# Mutating a minibinder against MsaA

The target is the regulatory protein MsaA from Staphylococcus.

Target sequence: NIVEKYQYKDFDDMFKHYQQLINQCKVQFDNYVTGKYNIYEFYNNCDMNYCEDCEEDLQIFYSFIVLQNNEVYYKLPIID

Starting binder sequence: GPPEGEKETVPLTLEELSKFTINALEELIDHAEWMLKNEGKKMSKKFRKAAEEFLELLQEALEEKRRSGADRDAEAKAGKSDFSVITPMPAAN

Predicted starting complex, target first:
């Protein structure tokens, strides 16, 4: 199991990149949901998809969690 | 613009999870439980198992920090006022 991590010096740099990541995923995935803490969870339907590492079950969930000082940051505005 | 070239791939281990504060671990656990409860029917069997394993790791990390007296919050604070974005759900390989 691995995690991709990006680091930023301030909120503005983080949020600009965060918006880009979310908007890219809105194009690439069939569905998304915002969870209890406004955390986006992107997923494809449970059919064949473009996951190169999956053999039997090609479903992918992809999420983004923002941290400030190693605490979950919930005060993100909604991404249109 | 944003420092997009600073992407890092880290293993999802107890050592890495121990860097979070107790509050962050509690909130991540709450989120993972919410996903399993509310979105579990949409998850494949393989992905649901991975999510359950992640939840178990979070719980184990939280228990360890509580046993150790949670003084590691001072170490996490030494990371200062930095922001990060992580993708905590591993690819289901």
């Amino acid at each position: 199991n691995i995690v991709e991590k990006y680091q930023y010096k301030d909120f503005d740099d983080m949020f600009k990149h965060y918006q880009q990541l979310i908007n890219q995923c809105k194009v690439q995935f069939d569905n998304y949901v915002t969870g209890k803490y406004n955390i986006y969870e992107f997923y494809n339907n449970c059919d064949m998809n473009y996951c190169e590492d999956c053999e039997e079950d090609l479903q992918i969930f992809y999420s983004f969690i923002v941290l400030q000082n190693n605490e979950v940051y919930y005060k993100l505005p909604i991404i249109d | 613009g944003p420092p997009e070239g600073e992407k890092e791939t880290v293993p999802l281990t107890l050592e890495e999870l121990s860097k979070f504060t107790i509050n962050a671990l509690e909130e991540l656990i709450d989120h993972a439980e919410w996903m399993l409860k509310n979105e579990g029917k949409k998850m494949s069997k393989k992905f649901r198992k991975a999510a359950e394993e992640f939840l178990e790791l979070l719980q184990e990390a939280l228990e360890e920090k509580r046993r150790s007296g949670a003084d590691r919050d001072a170490e996490a604070k030494a990371g200062k006022s930095d922001f990060s974005v992580i993708t905590p759900m591993p690819a289901a390989n």

All structures and binding changes here were predicted by computer, not measured.

## Step 1: F to Y at position 20, E to S at 27, T to L at 87

These binder mutations left predicted affinity about the same and were not kept. Y20 retained the packing on target L67 and N70, while S27 added target Y37 and a hydrogen bond to target Y74. In the binder's second strand, L87 traded a side-chain hydrogen bond to the target's E4 backbone for packing on target E4 and Y6.

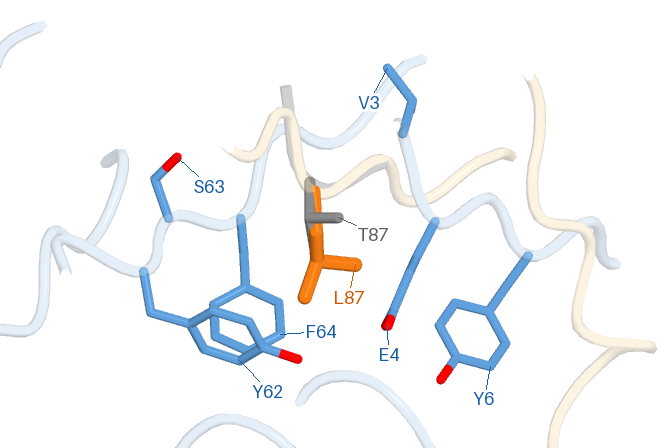
T to L at position 87 near target E4, Y6, Y62 and F64, with the old side chain gray, the new one orange and target residues blue. Each close-up shows one of several predicted models, with close polar atoms joined by dashes; some don't hold up in repeat predictions, and the text doesn't count them.

## Step 2: E to R at position 4, L to F at 28

Predicted affinity decreased, and the pair was dropped. The complex could not be modelled confidently. Binder E4 had made no stable contact, but L28, in the second helix, had rested on target I65 and V72, where a ring may be too bulky.

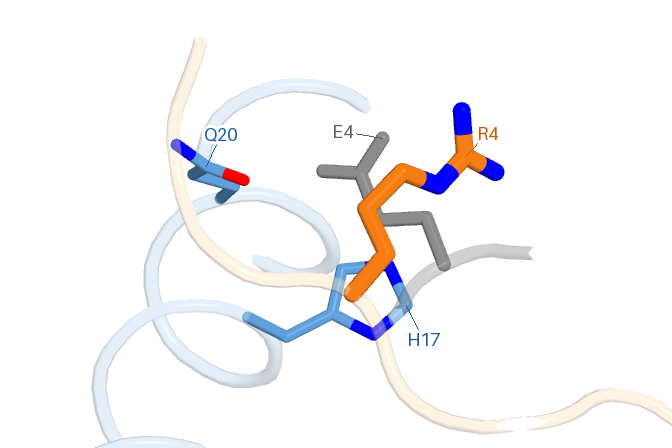
E to R at position 4, with target H17 and Q20.

## Step 3: E to F at position 27, K to E at 42, F to L at 47

Predicted binding barely moved, so the starting sequence remained the working design. Binder F27 spread from target V72 onto Y37, I39 and I65, and L47 reached target Q59. However, E42 lacked lysine's hydrogen bond to target Y43, and binder L28 left target V72. Gains and losses may have cancelled.

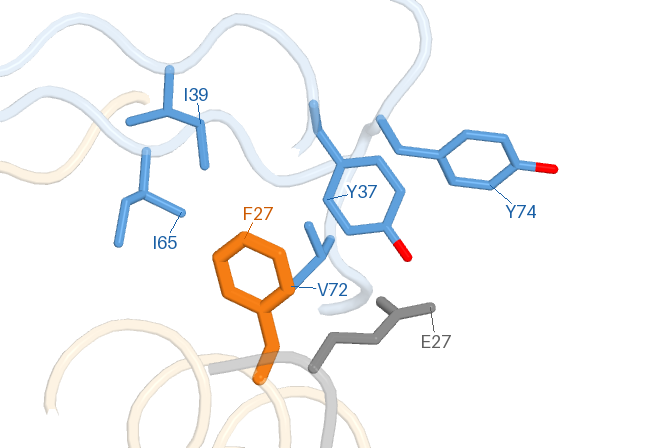
E to F at position 27, with target Y37, I39, I65 and V72.

## Step 4: V to F at position 10, A to Q at 76, V to R at 85

This variant was a comparable predicted binder and was set aside. Binder F10 added packing on target V3 and K5, and Q76 reached target N70. R85 lost valine's backbone hydrogen bond to target Y6 and its packing on target Y8, M14 and F64, a loss the other contacts perhaps offset.

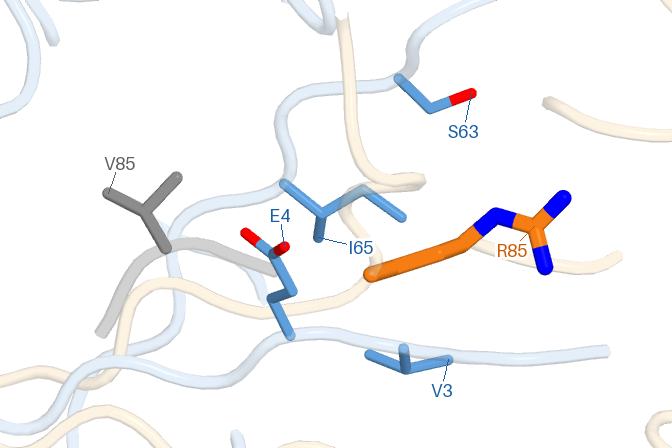
V to R at position 85, with target V3, E4, S63 and I65 and the old binder overlaid on the new pose.

## Step 5: E to D at position 27, L to N at 28

The design was predicted to bind worse and was discarded. No reliable pose emerged. Both old residues had touched target V72, and L28 also target I65. Polar asparagine probably suits that greasy patch poorly, although neither mutation was tested alone.

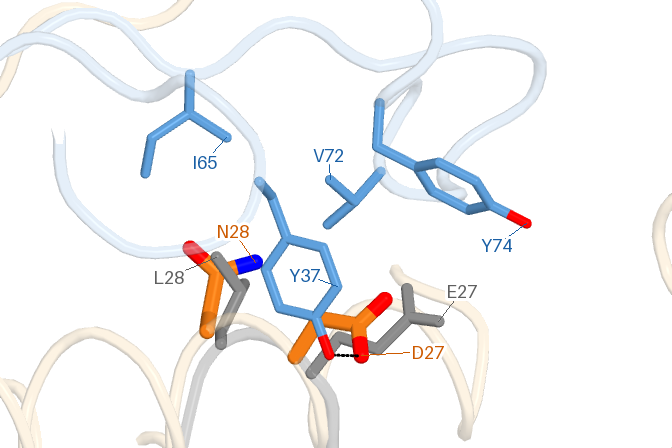
E to D at position 27 and L to N at 28, with target Y37, I65, V72 and Y74.

## Step 6: P to A at position 3

Predicted affinity was essentially unchanged, and proline stayed. It had no lasting target contact in this loop, and alanine only grazed target Y8, D13 and H17.

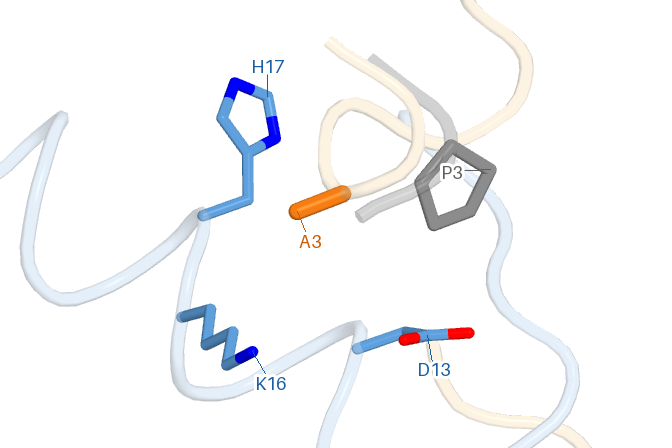
P to A at position 3, with target D13, K16 and H17 and the old binder overlaid on the new pose.

## Step 7: T to V at position 21, I to T at 86, T to I at 87

The three made little difference to predicted binding and were not adopted. Binder V21 still lay against target E71. T86 shed packing on target K5, I65 and L67, while I87 picked up target Y6. Both strand positions kept their backbone pairing.

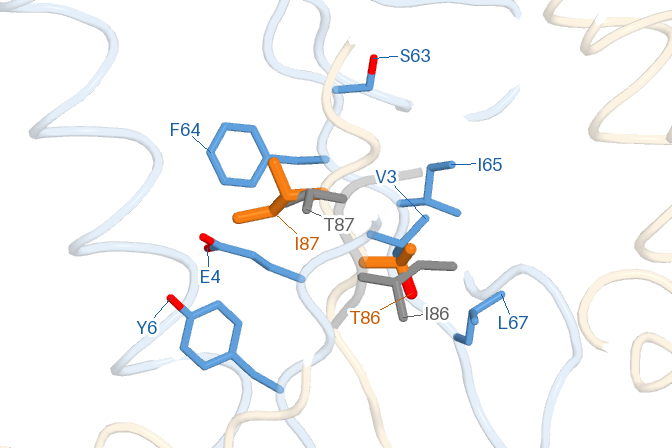
I to T at position 86 and T to I at 87, with target V3, Y6, F64, I65 and L67.

## Step 8: T to I at position 9, I to A at 86

Predicted affinity held level, leaving the working design unchanged. Binder I9 packed on target I2 as threonine had. A86 lost all of isoleucine's packing but kept the backbone hydrogen bond to target I65, suggesting that the backbone matters more here.

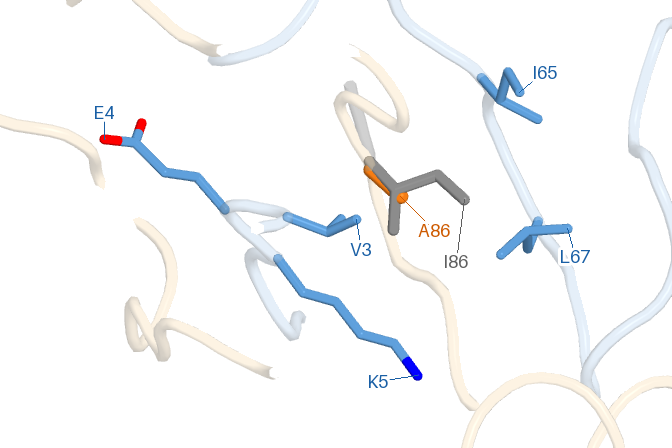
I to A at position 86, with target V3, K5, I65 and L67.

## Step 9: P to A at position 2

The mutant was predicted to bind about as well and was not retained. Neither residue made a persistent target contact from this terminal loop.

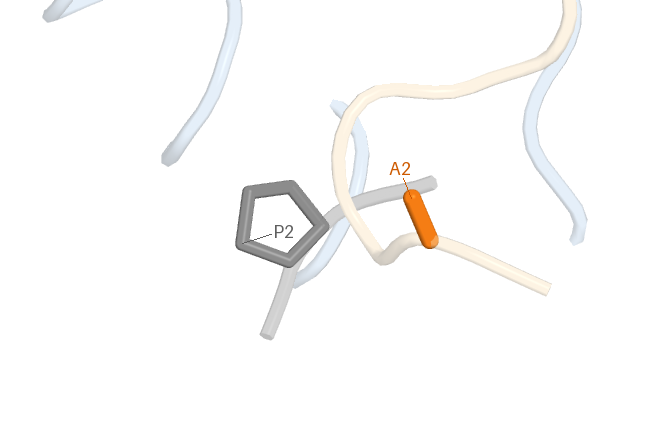
P to A at position 2, with the old binder overlaid on the new pose and no target residue close enough to draw.

## Step 10: D to P at position 82, T to I at 87

Predicted affinity increased, and this became the working design. Binder P82 gave up one hydrogen bond to target N69, kept the backbone pairing and packed on target K9. Proline may stiffen the loop entering the strand. I87 settled against target Y6 and F64, a plausible home for a hydrophobic side chain. It had brought no net gain with other partners in step 7, so the credit belongs to the pair.

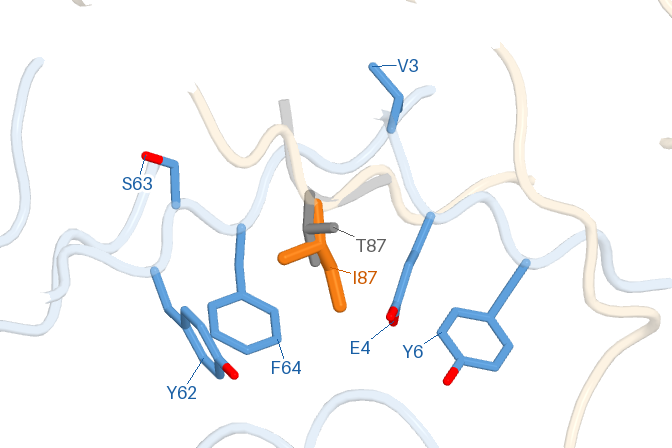
T to I at position 87, with target E4, Y6, Y62 and F64.

## Step 11: G to H at position 5, A to N at 24

The result was a poorer predicted binder and was rejected. Binder H5 packed on target Y8 and H17, and N24 hydrogen-bonded to the target's V72 backbone. Yet binder E6 lost its pairing with target Q7, so the larger residues may have displaced their neighbours.

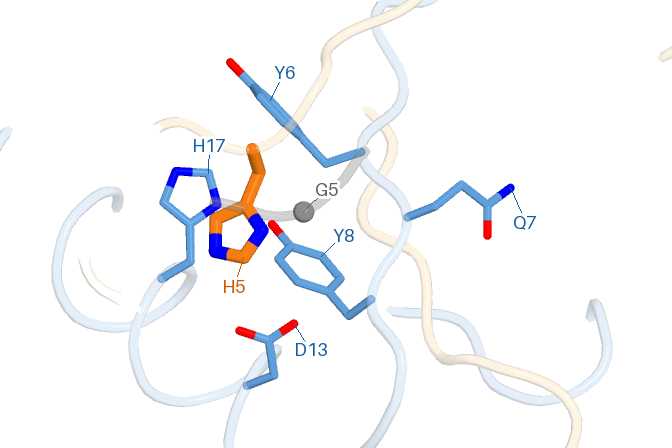
G to H at position 5, with target Y6, Q7, Y8 and H17.

## Step 12: F to V at position 47

This single mutation increased predicted affinity and was carried forward. In the binder's third helix, valine kept the contact with target F61 and added Q59. Leucine had touched both in step 3, among other mutations, without a net gain, so valine's compact shape may be what helped.

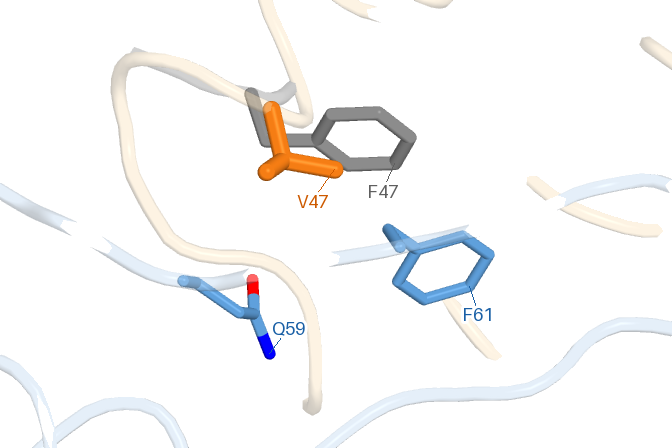
F to V at position 47, with target Q59 and F61.

## Step 13: V to M at position 47, A to T at 78

Predicted affinity decreased, so the working design stood. Binder M47 touched target F61 but lost Q59, consistent with a preference for a short side chain. T78, like alanine, only brushed target N69, though it cannot be ruled out as a cause.

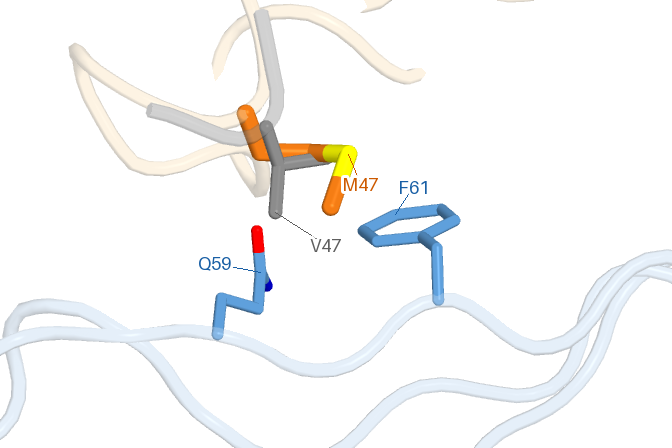
V to M at position 47, with target Q59 and F61.

## Step 14: G to L at position 5, F to L at 83

This pair was predicted to bind worse and was not kept. Binder L5 gained packing on target Y6, Y8 and H17. L83 stayed on target D10, F11, M14 and Q68 but lost the ring's packing against target Y8 and Y73. Leucine may underfill this aromatic pocket, although replacing G5 also accompanied the decline in step 11.

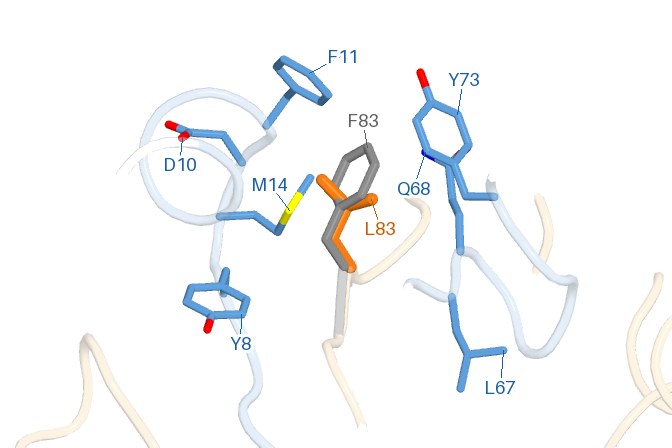
F to L at position 83, with target Y8, F11, M14 and Y73.

## Step 15: E to L at position 8, K to Y at 45, A to R at 74

A poorer predicted binder resulted, and it was dropped. Binder L8 kept its backbone bond to target K5 and packed against it, but removed a negative charge beside that lysine. Y45 and R74 made no stable target contacts. The contacts do not clearly explain the decline.

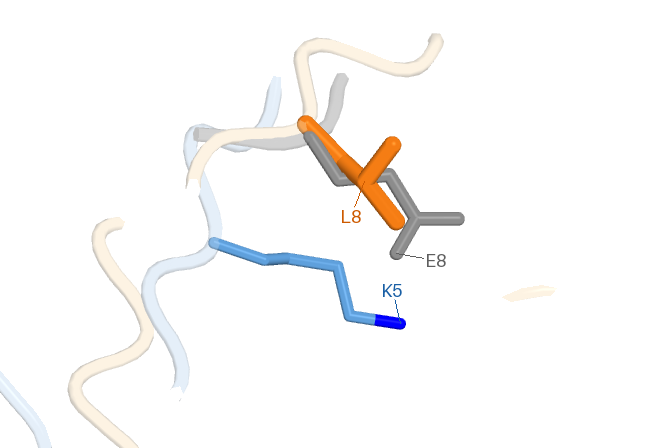
E to L at position 8, with target K5.

## Step 16: E to K at position 27, S to E at 84

The variant was predicted to bind better and became the working design. Binder K27 extended its packing from target Y37 to V72 and Y74. E84 kept its backbone pairing with target L67 and added a salt bridge to target K5 and a hydrogen bond to target Q7. Complementary charge plausibly helped, but the mutations were not separated.

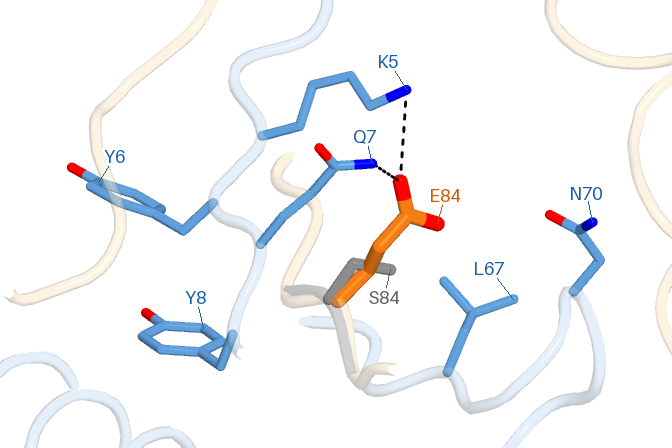
S to E at position 84, with target K5, Q7 and L67.

## Step 17: P to A at position 3, H to N at 31, P to M at 90

Predicted affinity increased, and all three were kept. Binder A3 only skimmed the target, as when it was neutral in step 6. N31 preserved histidine's hydrogen bonds to target E41 and the K36 backbone. Where proline had scarcely made contact, M90 packed on target N1 and F61 and formed backbone hydrogen bonds with target I60 and F61. Proline lacks a backbone NH, so replacing it may have extended the strand pairing.

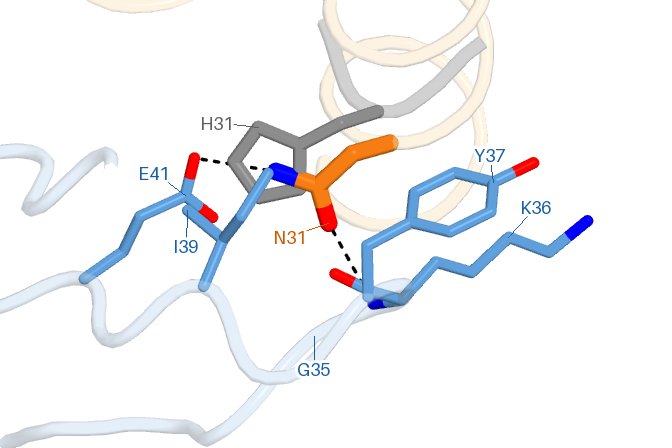
H to N at position 31, with target K36, I39 and E41.

## The final design

The best design combined steps 10, 12, 16 and 17. It was predicted to bind far better than the starting binder, with a confidently modelled interface.

Final sequence: GPAEGEKETVPLTLEELSKFTINALEKLIDNAEWMLKNEGKKMSKKVRKAAEEFLELLQEALEEKRRSGADRDAEAKAGKSPFEVIIPMMAAN

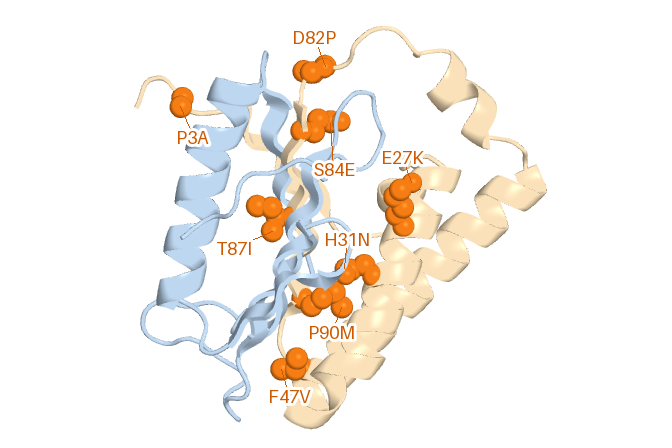
The final complex, with the target pale blue, the binder pale orange and side chains that differ from the start as orange spheres.

## What the target wants

The predictions favored backbone pairing along two binder stretches, positions 6 to 12 and 83 to 92. In the second, they favored an aromatic residue at 83 near target F11, M14 and Y73, and hydrophobic residues at 87 and 90 against target F64 and F61. Proline suited position 82, but apparently not 90. Acidic residues at 8 and 84 suited the surface around target K5 and Q7, while position 86 tolerated smaller side chains.

On the helices, the predictions favored leucine at 28 against target I65, lysine at 27 over target Y37 and V72, a hydrogen-bonding residue at 31 facing target E41, and compact valine at 47, which ended up against target Y43 and I60. They cautioned against replacing L28, enlarging G5, shrinking F83 or lengthening V47, though each warning came from combined mutations.